# A helical minibinder against a Leptospira lysozyme inhibitor domain

Our starting design was a helical minibinder of 75 residues that rested two of its helices against the strands and loops of a C-type lysozyme inhibitor domain-containing protein from Leptospira.

The target sequence: MKTSYRFKFISKSSIVALICLISLHCKPEYEEIETVYEDQNNQKITAVYHNPFDDKGIFSVTLKFKHGNSVTLNQGMAASGVRYTDDKTLVWWTKSGEALLMEPDGKGDWEITNRYKEMTNDQNQ

The starting binder: MEELLARLGSAKERELFVELVEAFAGIRDQMKEYLKSEENQKDFLRFIKAQLRVNEIDPDAGPLWLELYMEYVAQ

Predicted starting complex, target first:
Amino acid sequence: MKTSYRFKFISKSSIVALICLISLHCKPEYEEIETVYEDQNNQKITAVYHNPFDDKGIFSVTLKFKHGNSVTLNQGMAASGVRYTDDKTLVWWTKSGEALLMEPDGKGDWEITNRYKEMTNDQNQ
Amino acid sequence: MEELLARLGSAKERELFVELVEAFAGIRDQMKEYLKSEENQKDFLRFIKAQLRVNEIDPDAGPLWLELYMEYVAQ
């Protein structure tokens, strides 16, 4: 029976805790799901979700920015929605077909710097 | 738990606080230890404020939420 606890709890209970598990070259078996999002100015971002098939893998997202930069963020704990972060520079928080990009505000808090809606693959043309 | 929830002003807030408790239930003892540190309280407050923003709740409620959660794990 497969369990559904895809959330790996951090034994030290640190929200900033390092999820650097063990191996630089570990390649657990993953499903990759590519989703394109669009902000209010029609600027696109592509999110590639890495969803491990077993309960020992780490859920993550790779965000591909317009000019070729990308960043990979591990799933963290959240009360609502799904939160991906490096705990330092960026948060990608998904909920109900939307995604919020958050960055430090320079005052010790996270601020929303952009909002994206998942692009519906609606080919009604 | 009822006394803690009564200090939150709306059903939306009370429901989300329950979700917060449930999300961290598996590491409750580690959270209790973690939150003994003022630095770690600030880190958790940062997370709480972000969660409130995501749920369209005023993040200025964050310090109350931190207090309530700390009271909860201390029980």

Helix 2 lay along a target loop, with binder Glu19 and Leu20 against target Ala79, and binder Phe24 against target Met77. Helix 4 made the remaining contacts. Its Phe47, Ala50 and Val54 covered a largely hydrophobic patch formed by target Trp93, Leu100, Met102 and Trp110, while its Gln51 hydrogen-bonded to the backbone of target Ala79 and Ser80. Binder Arg46, Lys49 and Arg53 met target Gly108, Asp109 and Trp110, respectively.

Every structure and outcome here was predicted by computer, and none was tested in the laboratory. Each mutant was made from the running best, initially this starting design, and compared with it.

## 1. Ala50Trp

With Ala50Trp, predicted binding was far weaker. The binder's alanine had tucked its methyl group against target Met102 and Trp110, and the mutant could not be placed reliably on the target. An indole ring probably needed much more room than there was beneath helix 4.

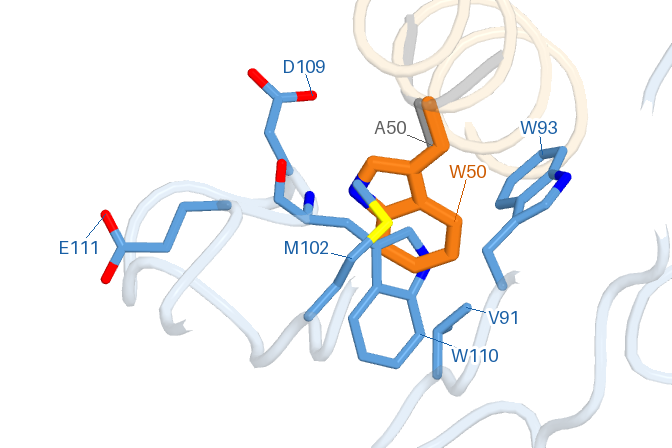
Ala50Trp laid onto the earlier design's pose, with the old side chain in gray, the new one in orange, and target residues, including Trp93, Met102 and Trp110, in blue. Only one of the repeated predictions is pictured each time, with dashes for its possible hydrogen bonds; the text follows the consensus of the predictions, so the two can differ.

## 2. Phe47Glu

The modelled interface deteriorated with Phe47Glu. The binder's phenylalanine had nestled among target Met77, Ala78, Arg83 and Trp93. Glutamate instead formed a salt bridge with target Arg83 and a hydrogen bond to target Trp110, and binder Asn55 gained a hydrogen bond to target Lys95. Those polar contacts apparently did not repay the lost aromatic packing and the cost of taking a charge out of water.

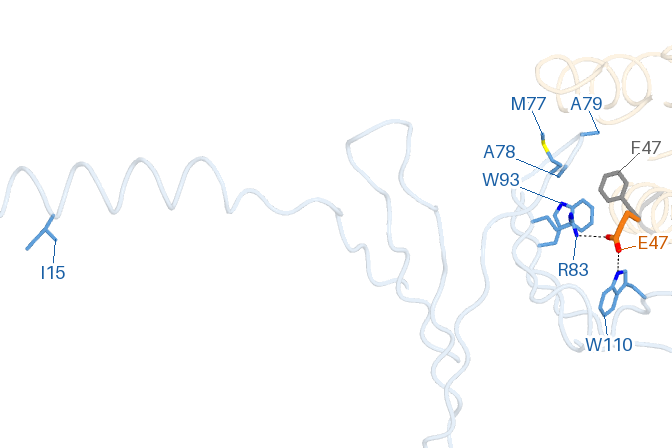
Phe47Glu with target Met77, Ala78, Arg83, Trp93 and Trp110.

## 3. Ile27Gly

Ile27Gly was expected to give a much weaker binder. The isoleucine sat in a binder loop and had no consistent contact with the target, yet without it the binding position became uncertain. The contacts did not explain this, although a flexible glycine may have loosened the binder's own fold.

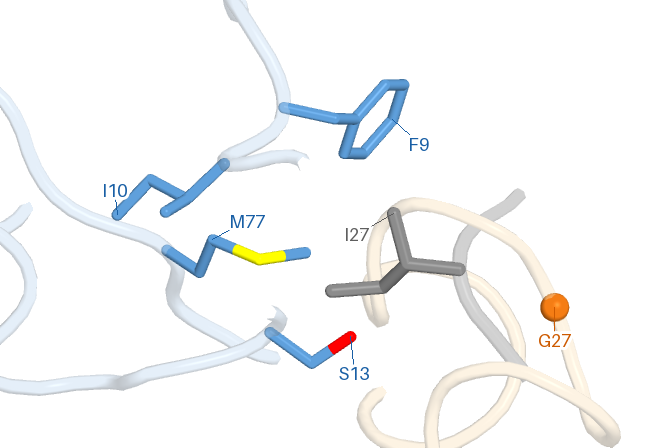
Ile27Gly laid onto the earlier pose, near target Phe9, Ile10, Ser13 and Met77.

## 4. Arg53Phe

Arg53Phe made predicted binding far weaker. The arginine had reached from helix 4 to hydrogen-bond with the backbone of target Trp110, and the mutant gave no dependable complex. Phenylalanine could not make that bond, but the trouble may have lain more in fitting a broad, rigid ring against this surface.

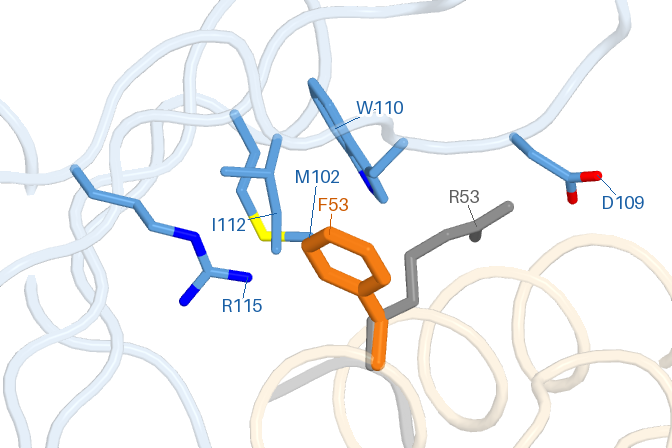
Arg53Phe overlaid on the earlier pose, beside target Met102, Trp110 and Ile112.

## 5. Ala23Glu

With Ala23Glu, the modelled interface deteriorated severely. This alanine on helix 2 had only grazed target Met77, Ala78 and Ala79, and the mutant found no convincing way to dock. A likely reason was that a longer, charged side chain had been pushed against a nonpolar stretch of loop with no positive partner.

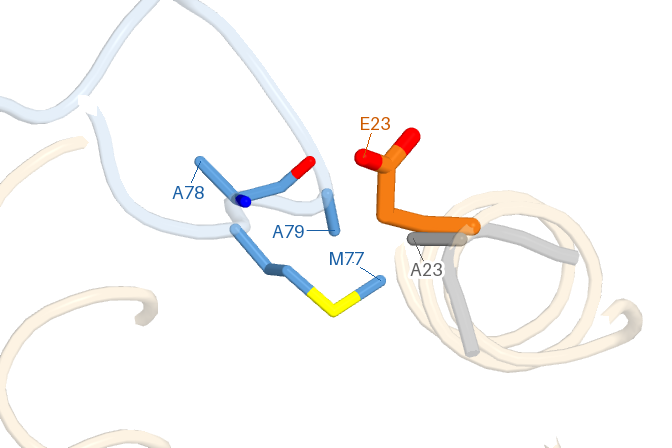
Ala23Glu with target Met77, Ala78 and Ala79.

## 6. Ala23Ile

Predicted binding was weaker for Ala23Ile, though the loss was smaller than with glutamate. Isoleucine pressed against target Met77, Ala78 and Ala79, which alanine had merely brushed. So more contact did not help, perhaps because the branched side chain crowded the space between helix 2 and the target loop.

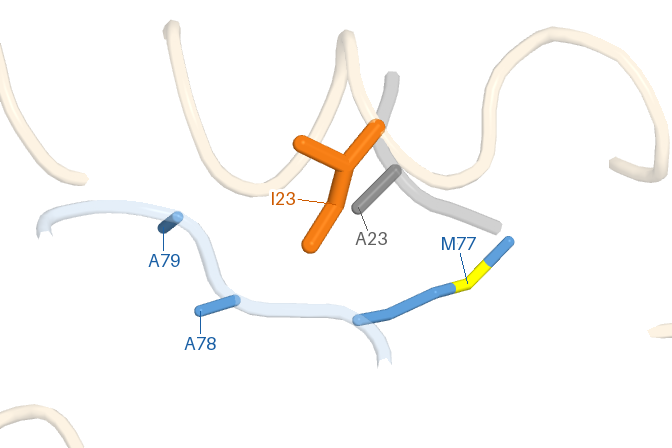
Ala23Ile with target Met77, Ala78 and Ala79.

## 7. Arg46Leu

The Arg46Leu mutant was expected to be a far weaker binder. On helix 4, the arginine had leaned on Gly108 in a target loop; with leucine, no trustworthy arrangement emerged. This edge of the site may have needed arginine's long reach and polar tip, particularly with the acidic target Asp109 nearby.

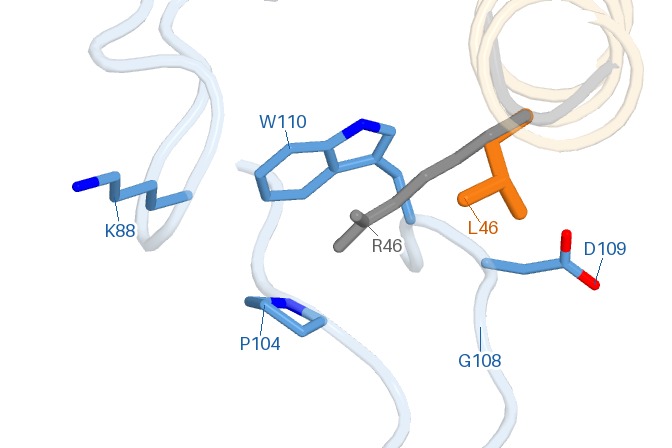
Arg46Leu laid onto the earlier pose, near target Gly108, Asp109 and Trp110.

## 8. Glu19Gln

Predicted binding was stronger with Glu19Gln, and this mutant became the running best. Both side chains rested on target Ala79 from helix 2, so that contact did not explain the gain. Glutamine kept roughly the same shape without the negative charge, which may have made it easier to hold beside a nonpolar residue.

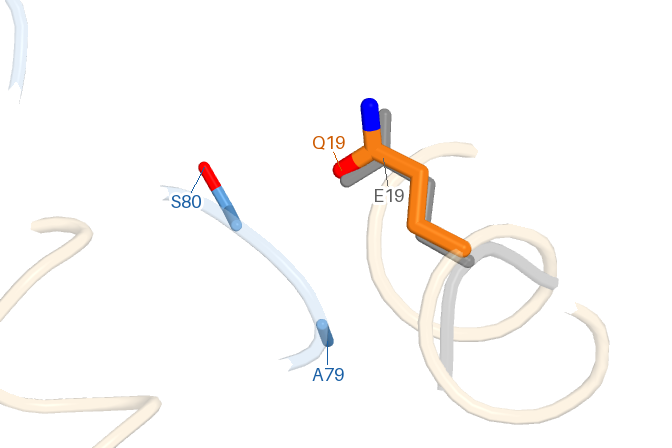
Glu19Gln with target Ala79 and Ser80.

## 9. Arg53Trp

The modelled interface deteriorated sharply with Arg53Trp. In the running best, which now carried Gln19, binder Arg53 only skimmed target Met102, Trp110 and Ile112. Tryptophan might have seemed a natural match for those hydrophobic neighbours, but it left the binder's placement unresolved. As with phenylalanine, the ring was probably too bulky.

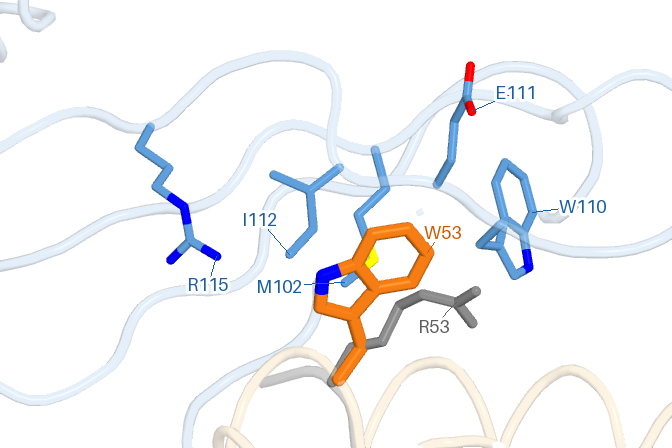
Arg53Trp overlaid on the earlier pose, beside target Met102, Trp110 and Ile112.

## 10. Ala50Leu

A much weaker binder was expected from Ala50Leu. Alanine had fitted against target Met102 and Trp110, whereas leucine yielded no reliable complex. Together with the tryptophan mutant at this position, that suggested helix 4 lay too close to the target here for a large side chain, even a hydrophobic one.

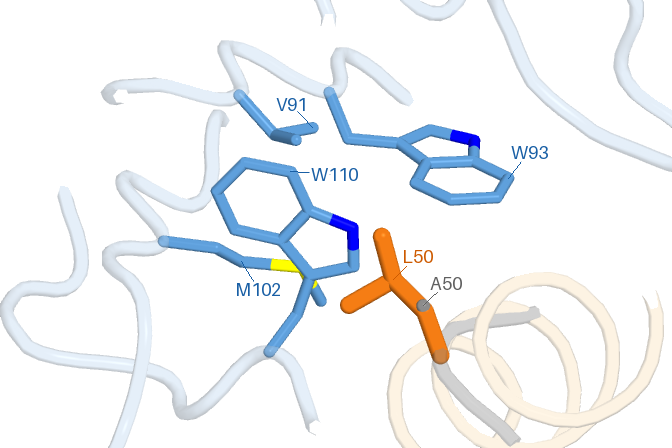
Ala50Leu laid onto the earlier pose, with target Val91, Trp93, Met102 and Trp110.

## 11. Asn55Asp

Asn55Asp left predicted binding about the same, and the change was not kept. The asparagine on helix 4 had lightly touched target Ser80 and Lys95; aspartate made a hydrogen bond to the first and a salt bridge with the second. Elsewhere, binder Ile27 settled against target Met77, and binder Gln51 traded its packing against target Ser80 for a further hydrogen bond to it. The new polar contacts may only have made up for lost interactions with water.

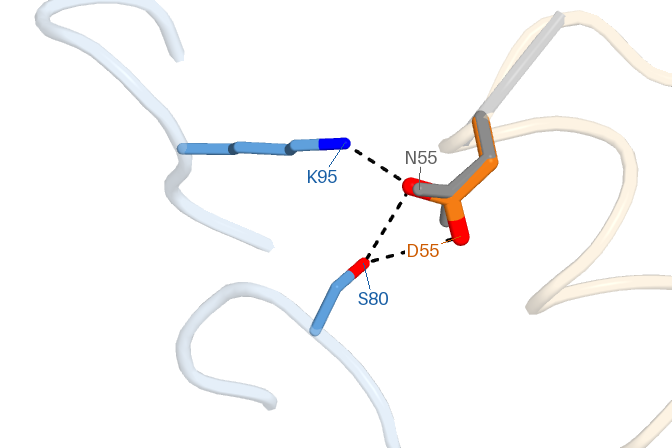
Asn55Asp with target Ser80 and Lys95.

## 12. Gln51Trp

For Gln51Trp, predicted binding was far weaker. The binder's glutamine had hydrogen-bonded to the backbone of target Ala79 and Ser80 while lying against both and against target Trp93. The mutant had no well-defined binding position, presumably because tryptophan was too large and could not reproduce the amide's bonds.

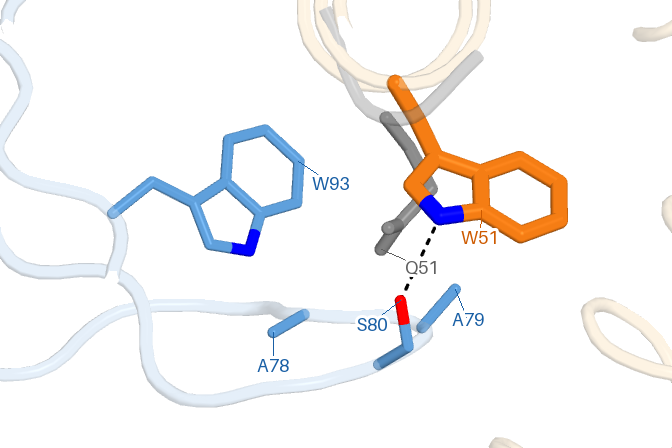
Gln51Trp with target Ala78, Ala79, Ser80 and Trp93.

## 13. Arg46Trp

Arg46Trp caused the modelled interface to deteriorate greatly. In the running best, binder Arg46 hydrogen-bonded to the backbone of target Gly108 and stretched along that residue, Asp109 and Trp110. With tryptophan, the docking became doubtful. Neither an aliphatic nor an aromatic replacement had served here, which pointed to a need for a flexible, polar side chain.

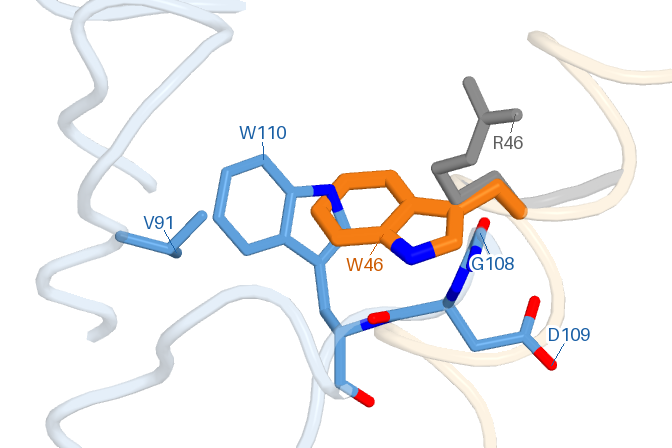
Arg46Trp overlaid on the earlier pose, near target Gly108, Asp109 and Trp110.

## 14. Gln51Asp

The Gln51Asp mutant was expected to be a much weaker binder. Aspartate still touched target Trp93 but lost the packing and backbone hydrogen bonds at target Ala79 and Ser80. A new hydrogen bond from binder Asn55 to target Lys95 did not compensate. Aspartate was probably too short to reach the loop, and it had no side-chain amide to act as a donor.

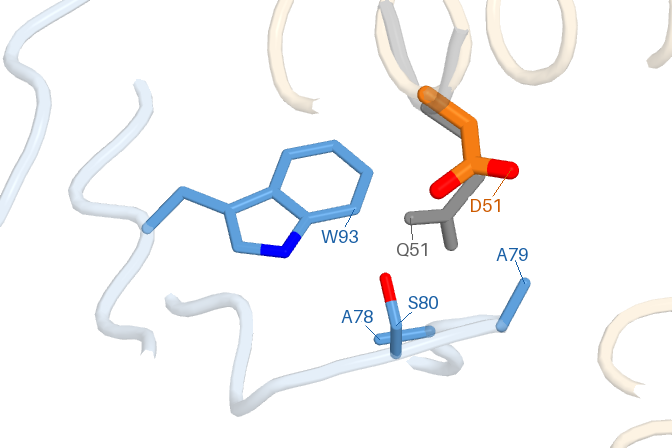
Gln51Asp with target Ala78, Ala79, Ser80 and Trp93.

## 15. Arg53Pro

Predicted binding became far weaker with Arg53Pro. The arginine had made only glancing contact with target Met102, Trp110 and Ile112, yet the mutant could not be positioned with any certainty. Proline, lacking the backbone hydrogen a helix needs, likely distorted helix 4, which carried most of the interface.

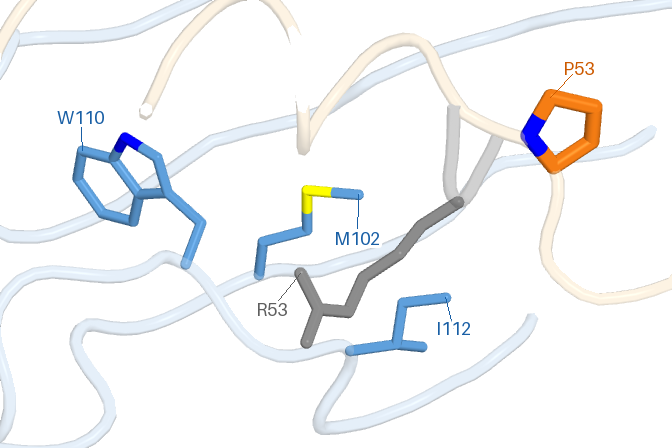
Arg53Pro laid onto the earlier pose, beside target Met102, Trp110 and Ile112.

## 16. Glu13Ile

With Glu13Ile, the modelled interface held about level, and the running best stayed as it was. Neither side chain made lasting contact with the target from this part of helix 2, consistent with a position outside the binding surface.

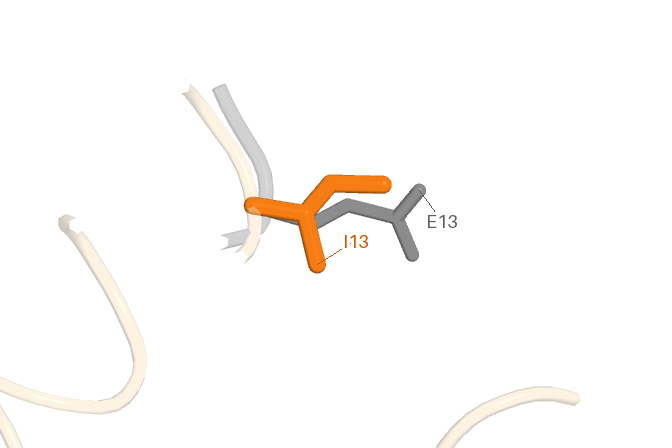
Glu13Ile, with no target residue close enough to be drawn.

## 17. Arg53Leu

The modelled interface improved with Arg53Leu, and the change joined Gln19 in the running best. Like arginine, leucine only brushed target Met102, Trp110 and Ile112, so its own contacts explained little. Nearby, binder Lys49 gained packing against target Asp109. Leucine plausibly suited these nonpolar surroundings while supporting the helix, without an aromatic ring's bulk or proline's kink.

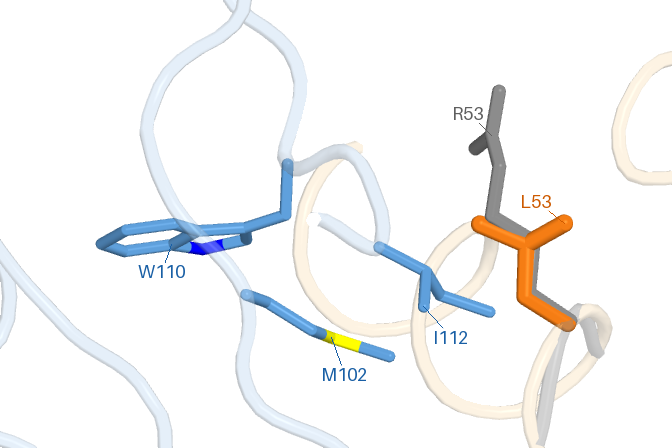
Arg53Leu with target Met102, Trp110 and Ile112.

## 18. Asn55Ser

Predicted binding was essentially unchanged by Asn55Ser, which was not carried forward. Serine, like asparagine, made only faint contact with target Ser80 and Lys95. Binder Leu53 gained packing against target Ile112, and binder Val54 took over from binder Ala50 against target Met102, while binder Lys49 lost its packing against target Asp109. These shifts seemed to cancel out.

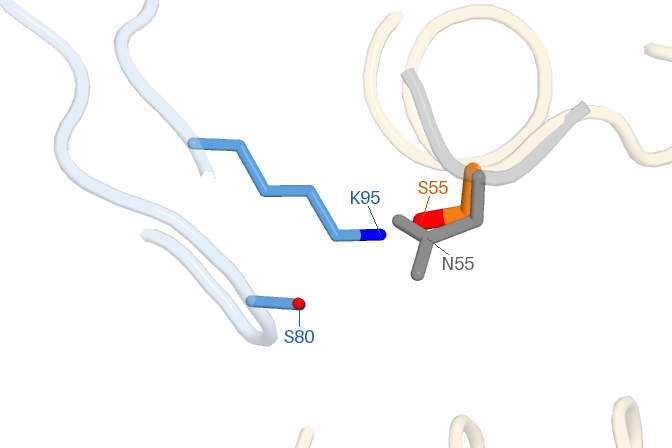
Asn55Ser with target Ser80 and Lys95.

## What this target wanted from a binder

The best design overall was Glu19Gln + Arg53Leu, which had a confidently modelled interface and was expected to be a far stronger binder than the starting design.

Its sequence: MEELLARLGSAKERELFVQLVEAFAGIRDQMKEYLKSEENQKDFLRFIKAQLLVNEIDPDAGPLWLELYMEYVAQ

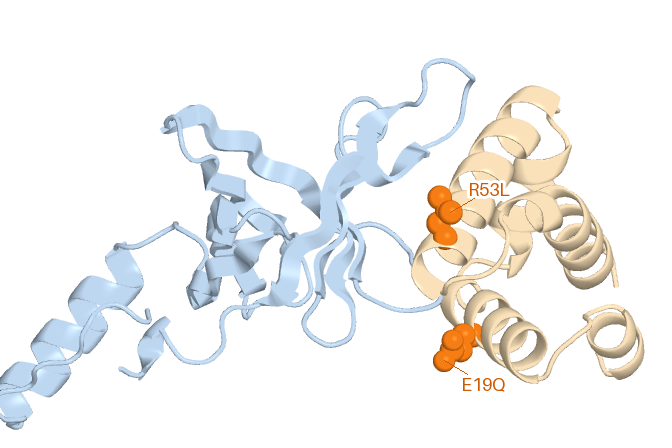
The whole final complex, with the target in pale blue, the binder in pale orange, and the side chains changed by Glu19Gln + Arg53Leu as orange spheres.

The predictions favored an interface carried by helix 4. At its centre were an aromatic Phe47 against target Met77, Arg83 and Trp93, a small Ala50 against target Trp93, Met102 and Trp110, and a Gln51 amide that reached the backbone of target Ala79 and Ser80. At the edge, they favored the binder's long, polar Arg46 along target Gly108 to Trp110, and a medium-sized aliphatic leucine at binder position 53.

On helix 2, they preferred neutral Gln19 and small Ala23 beside the target loop, with Ile27 retained in the binder loop that followed. Binder Leu20, Phe24 and Val54 supplied hydrophobic packing, and binder Lys49 a salt bridge to target Asp109, although none of these was varied. Binder positions 13 and 55 tolerated the changes tried.

The predictions argued against extra bulk at binder positions 23, 50 and 51, acidic side chains at 23, 47 and 51, hydrophobic replacements at 46, aromatic rings or proline at 53, and glycine at 27. On this surface, a close fit generally appeared to count for more than an added salt bridge.